# Substitutions in a minibinder against an archaeal Sm protein

The target was an Sm domain-containing protein from Archaea.

Target sequence: MGMESLLEKVLKEWKGHKVAVSVGGDHSFTGTLEDFDEEVILLKDVVDVIGNRGKQMLIGLEDINWIMLLE

Starting binder: EEEELLRRLRSLGPRELARRLRDLGIGALYIPVDDDEEMEAIRSRLREVIKLSRSKFYVMFVDPGSKPFDDASRKRFIEILRKILE

In silico complex, binder last:
Amino acid sequence: MGMESLLEKVLKEWKGHKVAVSVGGDHSFTGTLEDFDEEVILLKDVVDVIGNRGKQMLIGLEDINWIMLLE
Amino acid sequence: EEEELLRRLRSLGPRELARRLRDLGIGALYIPVDDDEEMEAIRSRLREVIKLSRSKFYVMFVDPGSKPFDDASRKRFIEILRKILE
């Protein structure tokens, strides 16, 4: 149950907290981790690096390069 | 016309939408929506698409009253929707 089991533990602990996520090539975003399952995460109150805002963002786990707890 | 394109997007089955996204090489969708119930309906459909495709794909829901990336990105979103719906 290697890294995927550890990732599930981390996401459970970080649910409701602000995170930073890197996706695809070099796109990164911040938002509140609202929900997740085995294949996707959901963020709310999203902001990208150039200041564009999003209400919510749905991201496939396989598209995530890294995720970081911010608060 | 964005509302009409979004309505047509919702009418596609998840498997067909996943196929079209994969065939076009689309890795991201930015969707302007101002109604929470509409956002939730589209989100539920696209969650199924991500699960079925297992592709590197994300969706951003944006407020129509604020810019997405910029005006060029908004035009690109409309162009992408037209391609998906052809």

All structures and binding outcomes here were predicted from modelled interfaces, not measured.

## Trial 1: Ile50Glu

Ile50Glu merited a look because it greatly impaired predicted binding relative to the starting binder, the first reference. Ile50, in the binder's third helix, had rested against target Val40 and Leu58, whereas the variant could not be placed reliably on the target. Burying a carboxylate against these hydrophobic residues was probably costly, and isoleucine stayed.

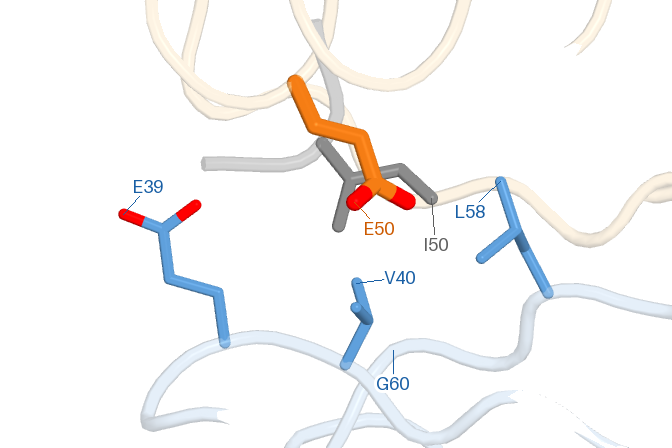
Ile50Glu beside target Val40 and Leu58, with the old side chain gray, the new one orange and target residues blue. The close-ups each come from a single predicted structure, whose polar contacts are dashed; some don't hold up in repeat predictions, and the text doesn't count them.

## Trial 2: Phe61Tyr

With Phe61Tyr, predicted affinity fell sharply. Phe61, in the binder's second strand, had formed backbone hydrogen bonds with target Lys55 and Gln56 and leaned on Gln56. The added hydroxyl may have been hard to accommodate, but no trustworthy complex emerged to show this. Phenylalanine was retained.

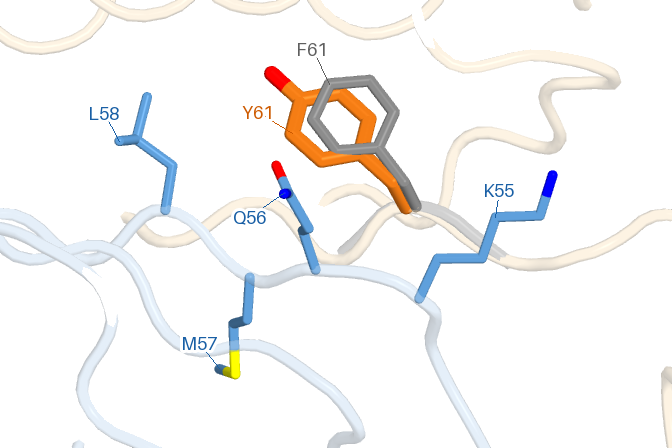
Phe61Tyr with target Lys55, Gln56, Met57 and Leu58.

## Trial 3: Val33Ser, Arg43Phe, Val59Ile and Met60Trp

The predicted change in binding for Val33Ser, Arg43Phe, Val59Ile and Met60Trp together was a large decrease. In the reference, binder Val33, Arg43 and Val59 hydrogen-bonded to target Lys55, Gln56 and Leu58, respectively, while Met60 nestled among target Phe29, Val46, Gly54 and Met57. Tryptophan might have crowded that site, but the variant's placement was uncertain and no substitution was isolated. All were dropped.

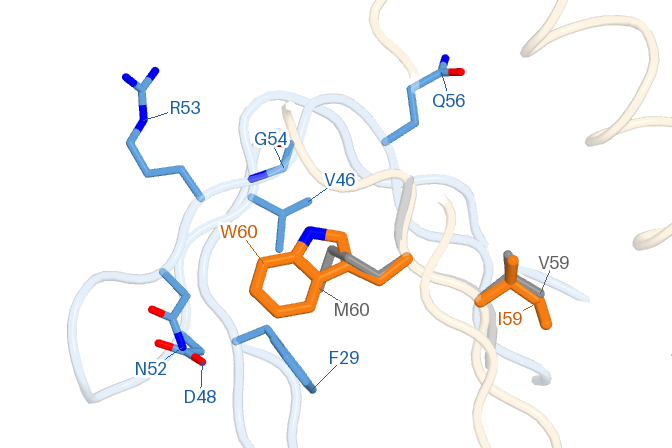
Met60Trp and Val59Ile with target residues including Phe29, Val46 and Gly54.

## Trial 4: Pro68Asp

The Pro68Asp variant showed a large gain in computed affinity. Proline in this binder loop had only grazed target Asn52; aspartate settled against it and hydrogen-bonded to the backbone of target Arg53. The polar side chain, or release from proline's rigidity, plausibly helped anchor the loop. This variant became the reference.

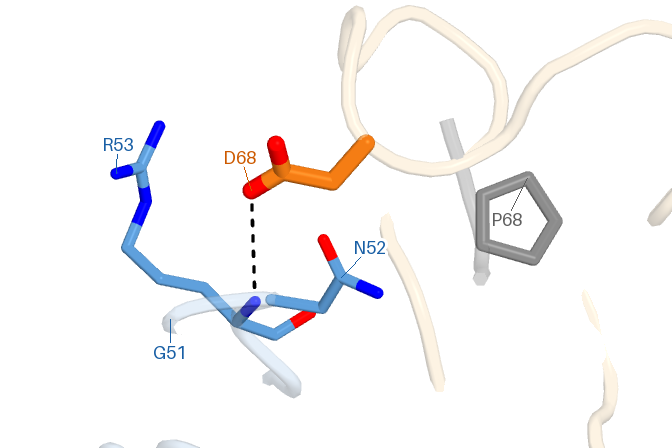
Pro68Asp near target Gly51, Asn52 and Arg53, with the old binder overlaid on the new pose.

## Trial 5: Arg43Leu

Relative to the reference, Arg43Leu greatly weakened the modelled association. In the binder's third helix, leucine preserved arginine's contact with target Leu42 but lost its hydrogen bond to target Gln56, suggesting that polar reach mattered. Binder Arg47 gained a salt bridge to target Asp37, evidently without compensating. Arg43 stayed.

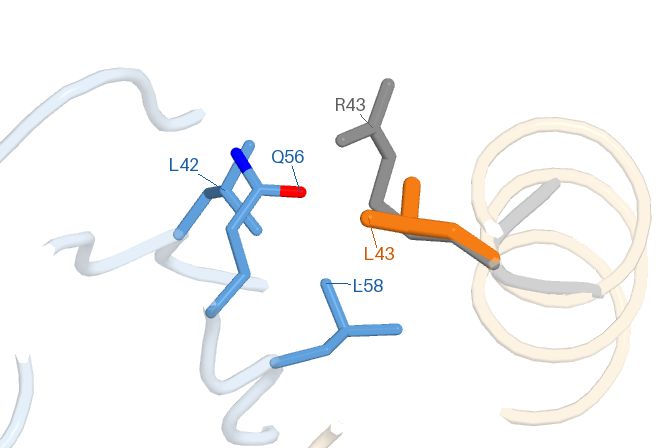
Arg43Leu with target Leu42, Gln56 and Leu58.

## Trial 6: Phe57Tyr

The substitution was Phe57Tyr, and the binder's predicted hold became much looser. Phe57, in the second strand, had paired backbone to backbone with target Gly60; tyrosine merely brushed target Ile59, Gly60 and Asp63. The hydroxyl may have displaced this end of the strand, and the variant was discarded.

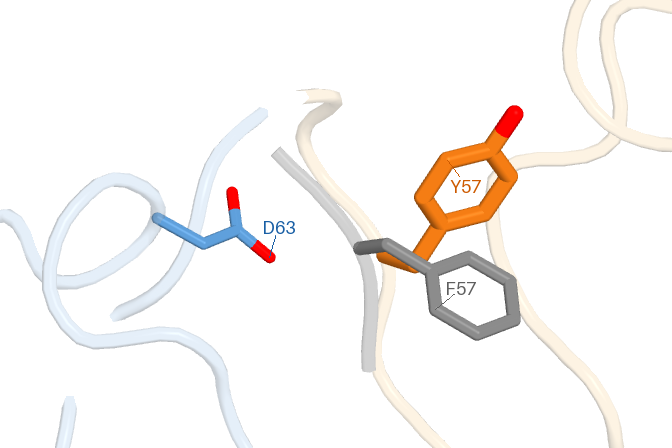
Phe57Tyr beside target Asp63.

## Trial 7: Gly27Thr, Asp34Asn, Leu46Met and Asp68Ser

Gly27Thr, Asp34Asn, Leu46Met and Asp68Ser deserved attention because together they hardly moved predicted binding. Binder loop positions 27 and 34 had little or no target contact, and either residue at helix position 46 only skimmed target Leu58. Ser68 reproduced aspartate's contacts with target Asn52 and Arg53, suggesting that hydrogen bonding mattered more than charge. The reference was unchanged.

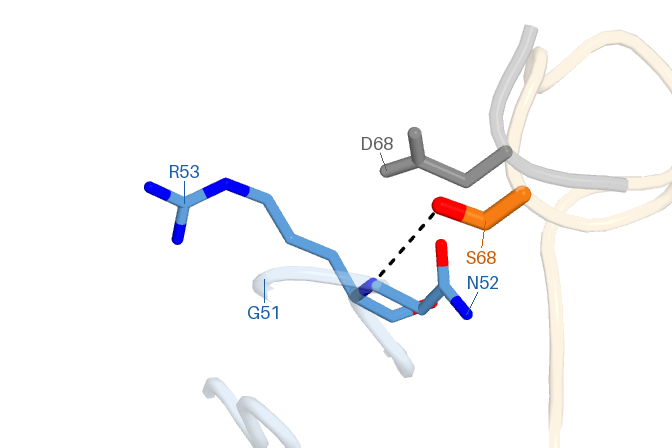
Asp68Ser with target Gly51, Asn52 and Arg53.

## Trial 8: Phe61Ser

With Phe61Ser, expected affinity dropped steeply. Serine could in principle have kept the backbone bonds to target Lys55 and Gln56, yet no reliable complex was found. Alongside the tyrosine result, this suggested a need for nonpolar bulk, and Phe61 remained.

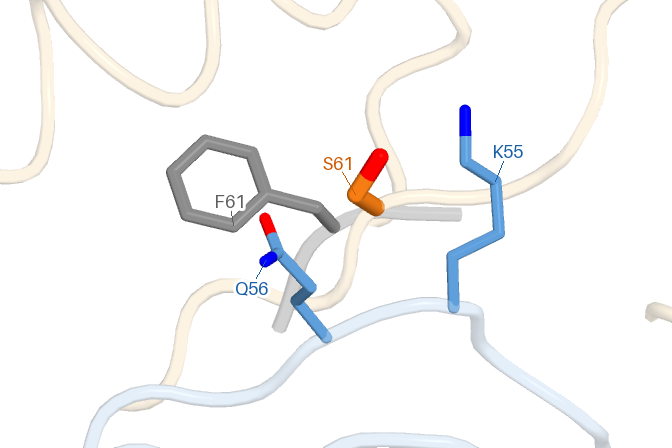
Phe61Ser beside target Lys55 and Gln56.

## Trial 9: Arg54Val

The computed change in binding for Arg54Val was negligible. Arginine in this binder loop had only marginally reached target Glu62, so little was apparently lost when valine made no lasting contact. The substitution was not adopted.

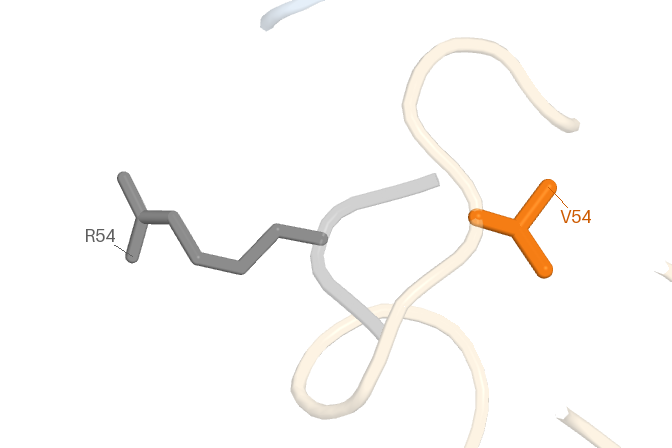
Arg54Val, with the old binder overlaid on the new pose and no target residue close enough to draw.

## Trial 10: Gly27Thr

The variant carrying Gly27Thr alone showed essentially no change in predicted affinity. Neither residue at this binder loop position steadily engaged the target, which likely explained the tolerance. The reference stood.

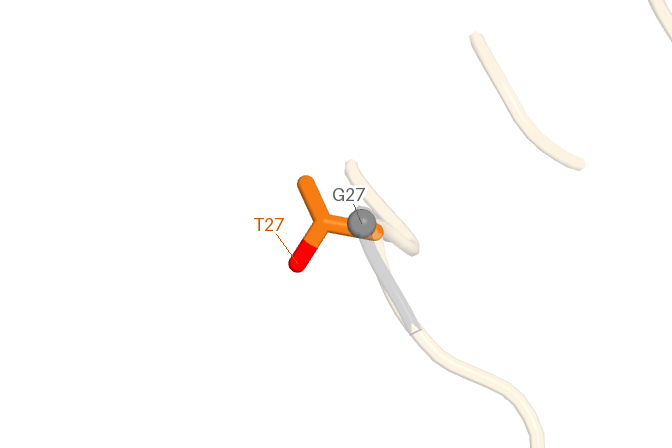
Gly27Thr, with no target residue near enough to show.

## Trial 11: Val33Asp, Met39Asp, Asp63Trp and Asp68Tyr

Relative to the reference, Val33Asp, Met39Asp, Asp63Trp and Asp68Tyr severely weakened the predicted association. Binder Val33, Met39 and Asp63 had all contacted target Lys55, while Asp68 held target Asn52 and Arg53. New charges and bulky rings may have disrupted this region, but the complex was poorly defined and their effects were inseparable. None was kept.

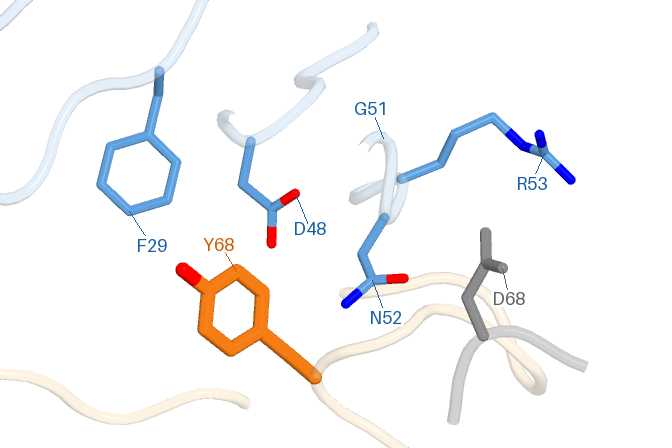
Asp68Tyr near target Phe29, Asn52 and Arg53, with the variant overlaid on the earlier design's pose.

## Trial 12: Leu6Lys, Met39Leu, Arg47Trp and Phe57Leu

The substitutions were Leu6Lys, Met39Leu, Arg47Trp and Phe57Leu, and the modelled hold became tighter. In the reference's third helix, Arg47 had lain against target Val40. Trp47 spread across target Asp35, Phe36, Asp37, Val40, Leu42 and Leu58 and hydrogen-bonded to Asp37. Nearby, binder Lys51 gained salt bridges to target Glu38 and Glu39.

Binder Leu57 preserved the backbone bond to target Gly60, Leu39 still touched target Lys55 but no longer Gln56, and position 6 remained outside the interface. Tryptophan's broad ring and NH group plausibly suited this acid-rimmed hydrophobic patch, although its contribution was not isolated. The whole set entered the new reference.

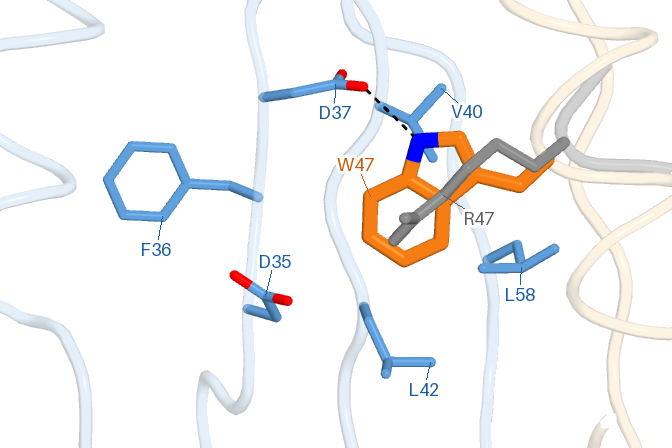
Arg47Trp with target Asp35, Phe36, Asp37, Val40, Leu42 and Leu58.

## Trial 13: Tyr30Lys

Tyr30Lys was worth examining because it left predicted binding about the same. Tyrosine in the binder's first strand had scarcely reached target Phe29, and lysine made no steady contact. Binder Val33 and Leu39 lost their contacts with target Lys55, as did Met60 with target Val46; the contacts did not explain why these losses were tolerated. Tyr30 stayed.

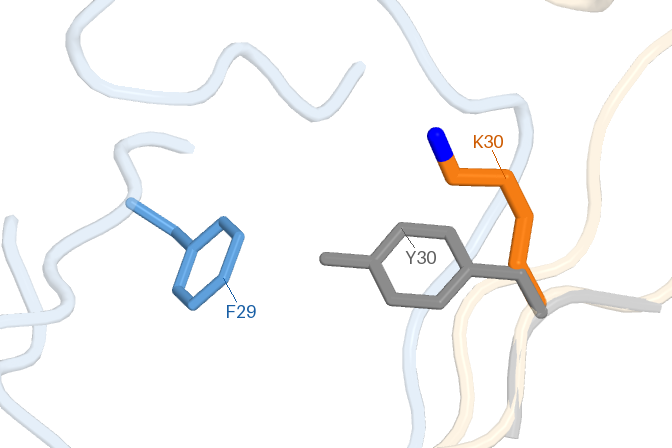
Tyr30Lys beside target Phe29.

## Trial 14: Arg43Asp, Ile50Lys, Val59Met and Val62Asn

With Arg43Asp, Ile50Lys, Val59Met and Val62Asn, computed affinity fell heavily, and no dependable arrangement emerged. Binder Arg43 had bonded to target Gln56, Ile50 had covered target Val40, and Val59 had paired with target Leu58, while Val62 was peripheral. Earlier single substitutions made positions 43 and 50 plausible, unproven causes. The set was rejected.

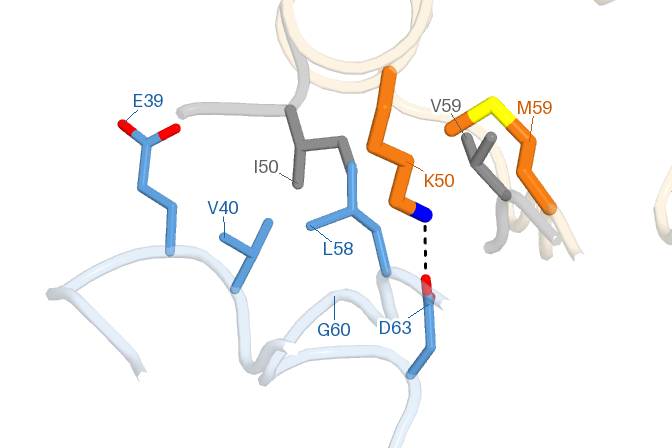
Ile50Lys and Val59Met with target residues including Val40, Leu58 and Gly60.

## Trial 15: Lys51Ala

The predicted change in binding for Lys51Ala was essentially nil. Lysine in the binder's third helix had formed salt bridges with target Asp37, Glu38 and Glu39, whereas alanine simply touched Glu39. Those bridges perhaps barely repaid the cost of shedding water. The reference kept lysine.

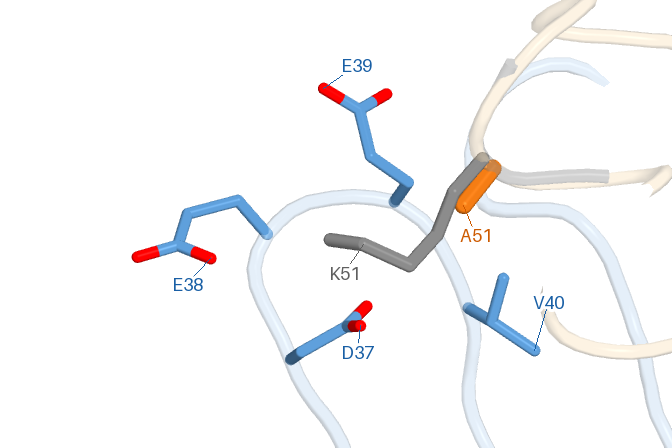
Lys51Ala with target Asp37, Glu38, Glu39 and Val40.

## Trial 16: Trp47Arg, Lys56Pro, Tyr58Ala and Phe61Val

The variant combining Trp47Arg, Lys56Pro, Tyr58Ala and Phe61Val showed a large loss in expected affinity and could not be positioned with confidence. It removed the binder's rings at 47 and 61, plus Tyr58, which had covered target Val23, Phe29, Met57 and Ile59. Proline might also have distorted the binder loop facing target Asp63. These effects could not be separated, and the reference stood.

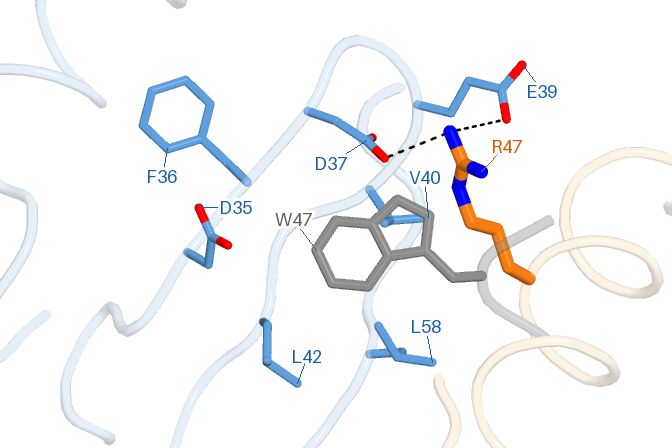
Trp47Arg with target residues including Phe36, Asp37, Val40 and Leu42.

## The resulting design

The best design came from trial 12. It carried Leu6Lys, Met39Leu, Arg47Trp, Phe57Leu and Pro68Asp, and its predicted binding was far better than the starting binder's.

Final sequence: EEEELKRRLRSLGPRELARRLRDLGIGALYIPVDDDEELEAIRSRLWEVIKLSRSKLYVMFVDPGSKDFDDASRKRFIEILRKILE

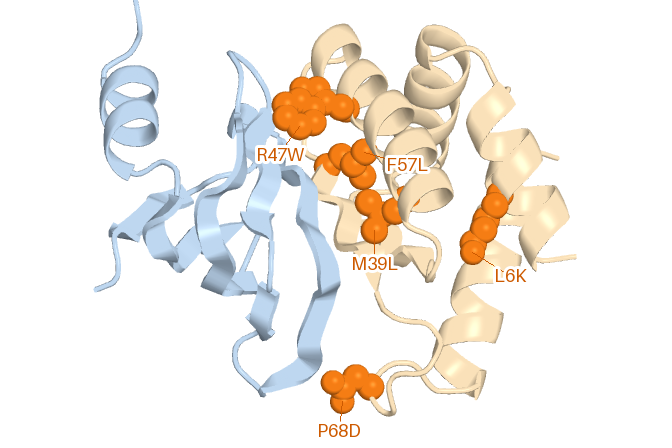
The final complex, with the target pale blue, the binder pale orange and side chains differing from the start as orange spheres.

## What this target wanted from a binder

The predictions favored backbone pairing of binder positions 57, 59 and 61 with the target strand from Lys55 to Gly60, with large hydrophobic side chains at 58 and 60, though neither was tested alone. Position 61 preferred phenylalanine, while 57 accommodated phenylalanine or leucine.

On the binder's third helix, they favored a long hydrogen-bonding arginine at 43, nonpolar isoleucine at 50 and, on evidence from combined substitutions, tryptophan at 47. At loop position 68, they favored a small hydrogen-bonding residue, aspartate or apparently serine. Binder positions 27, 30, 51 and 54 tolerated the substitutions tried.

The predictions argued against charge at 50, leucine at 43, serine at 61, and tyrosine at either 57 or 61, however conservative one added hydroxyl looked.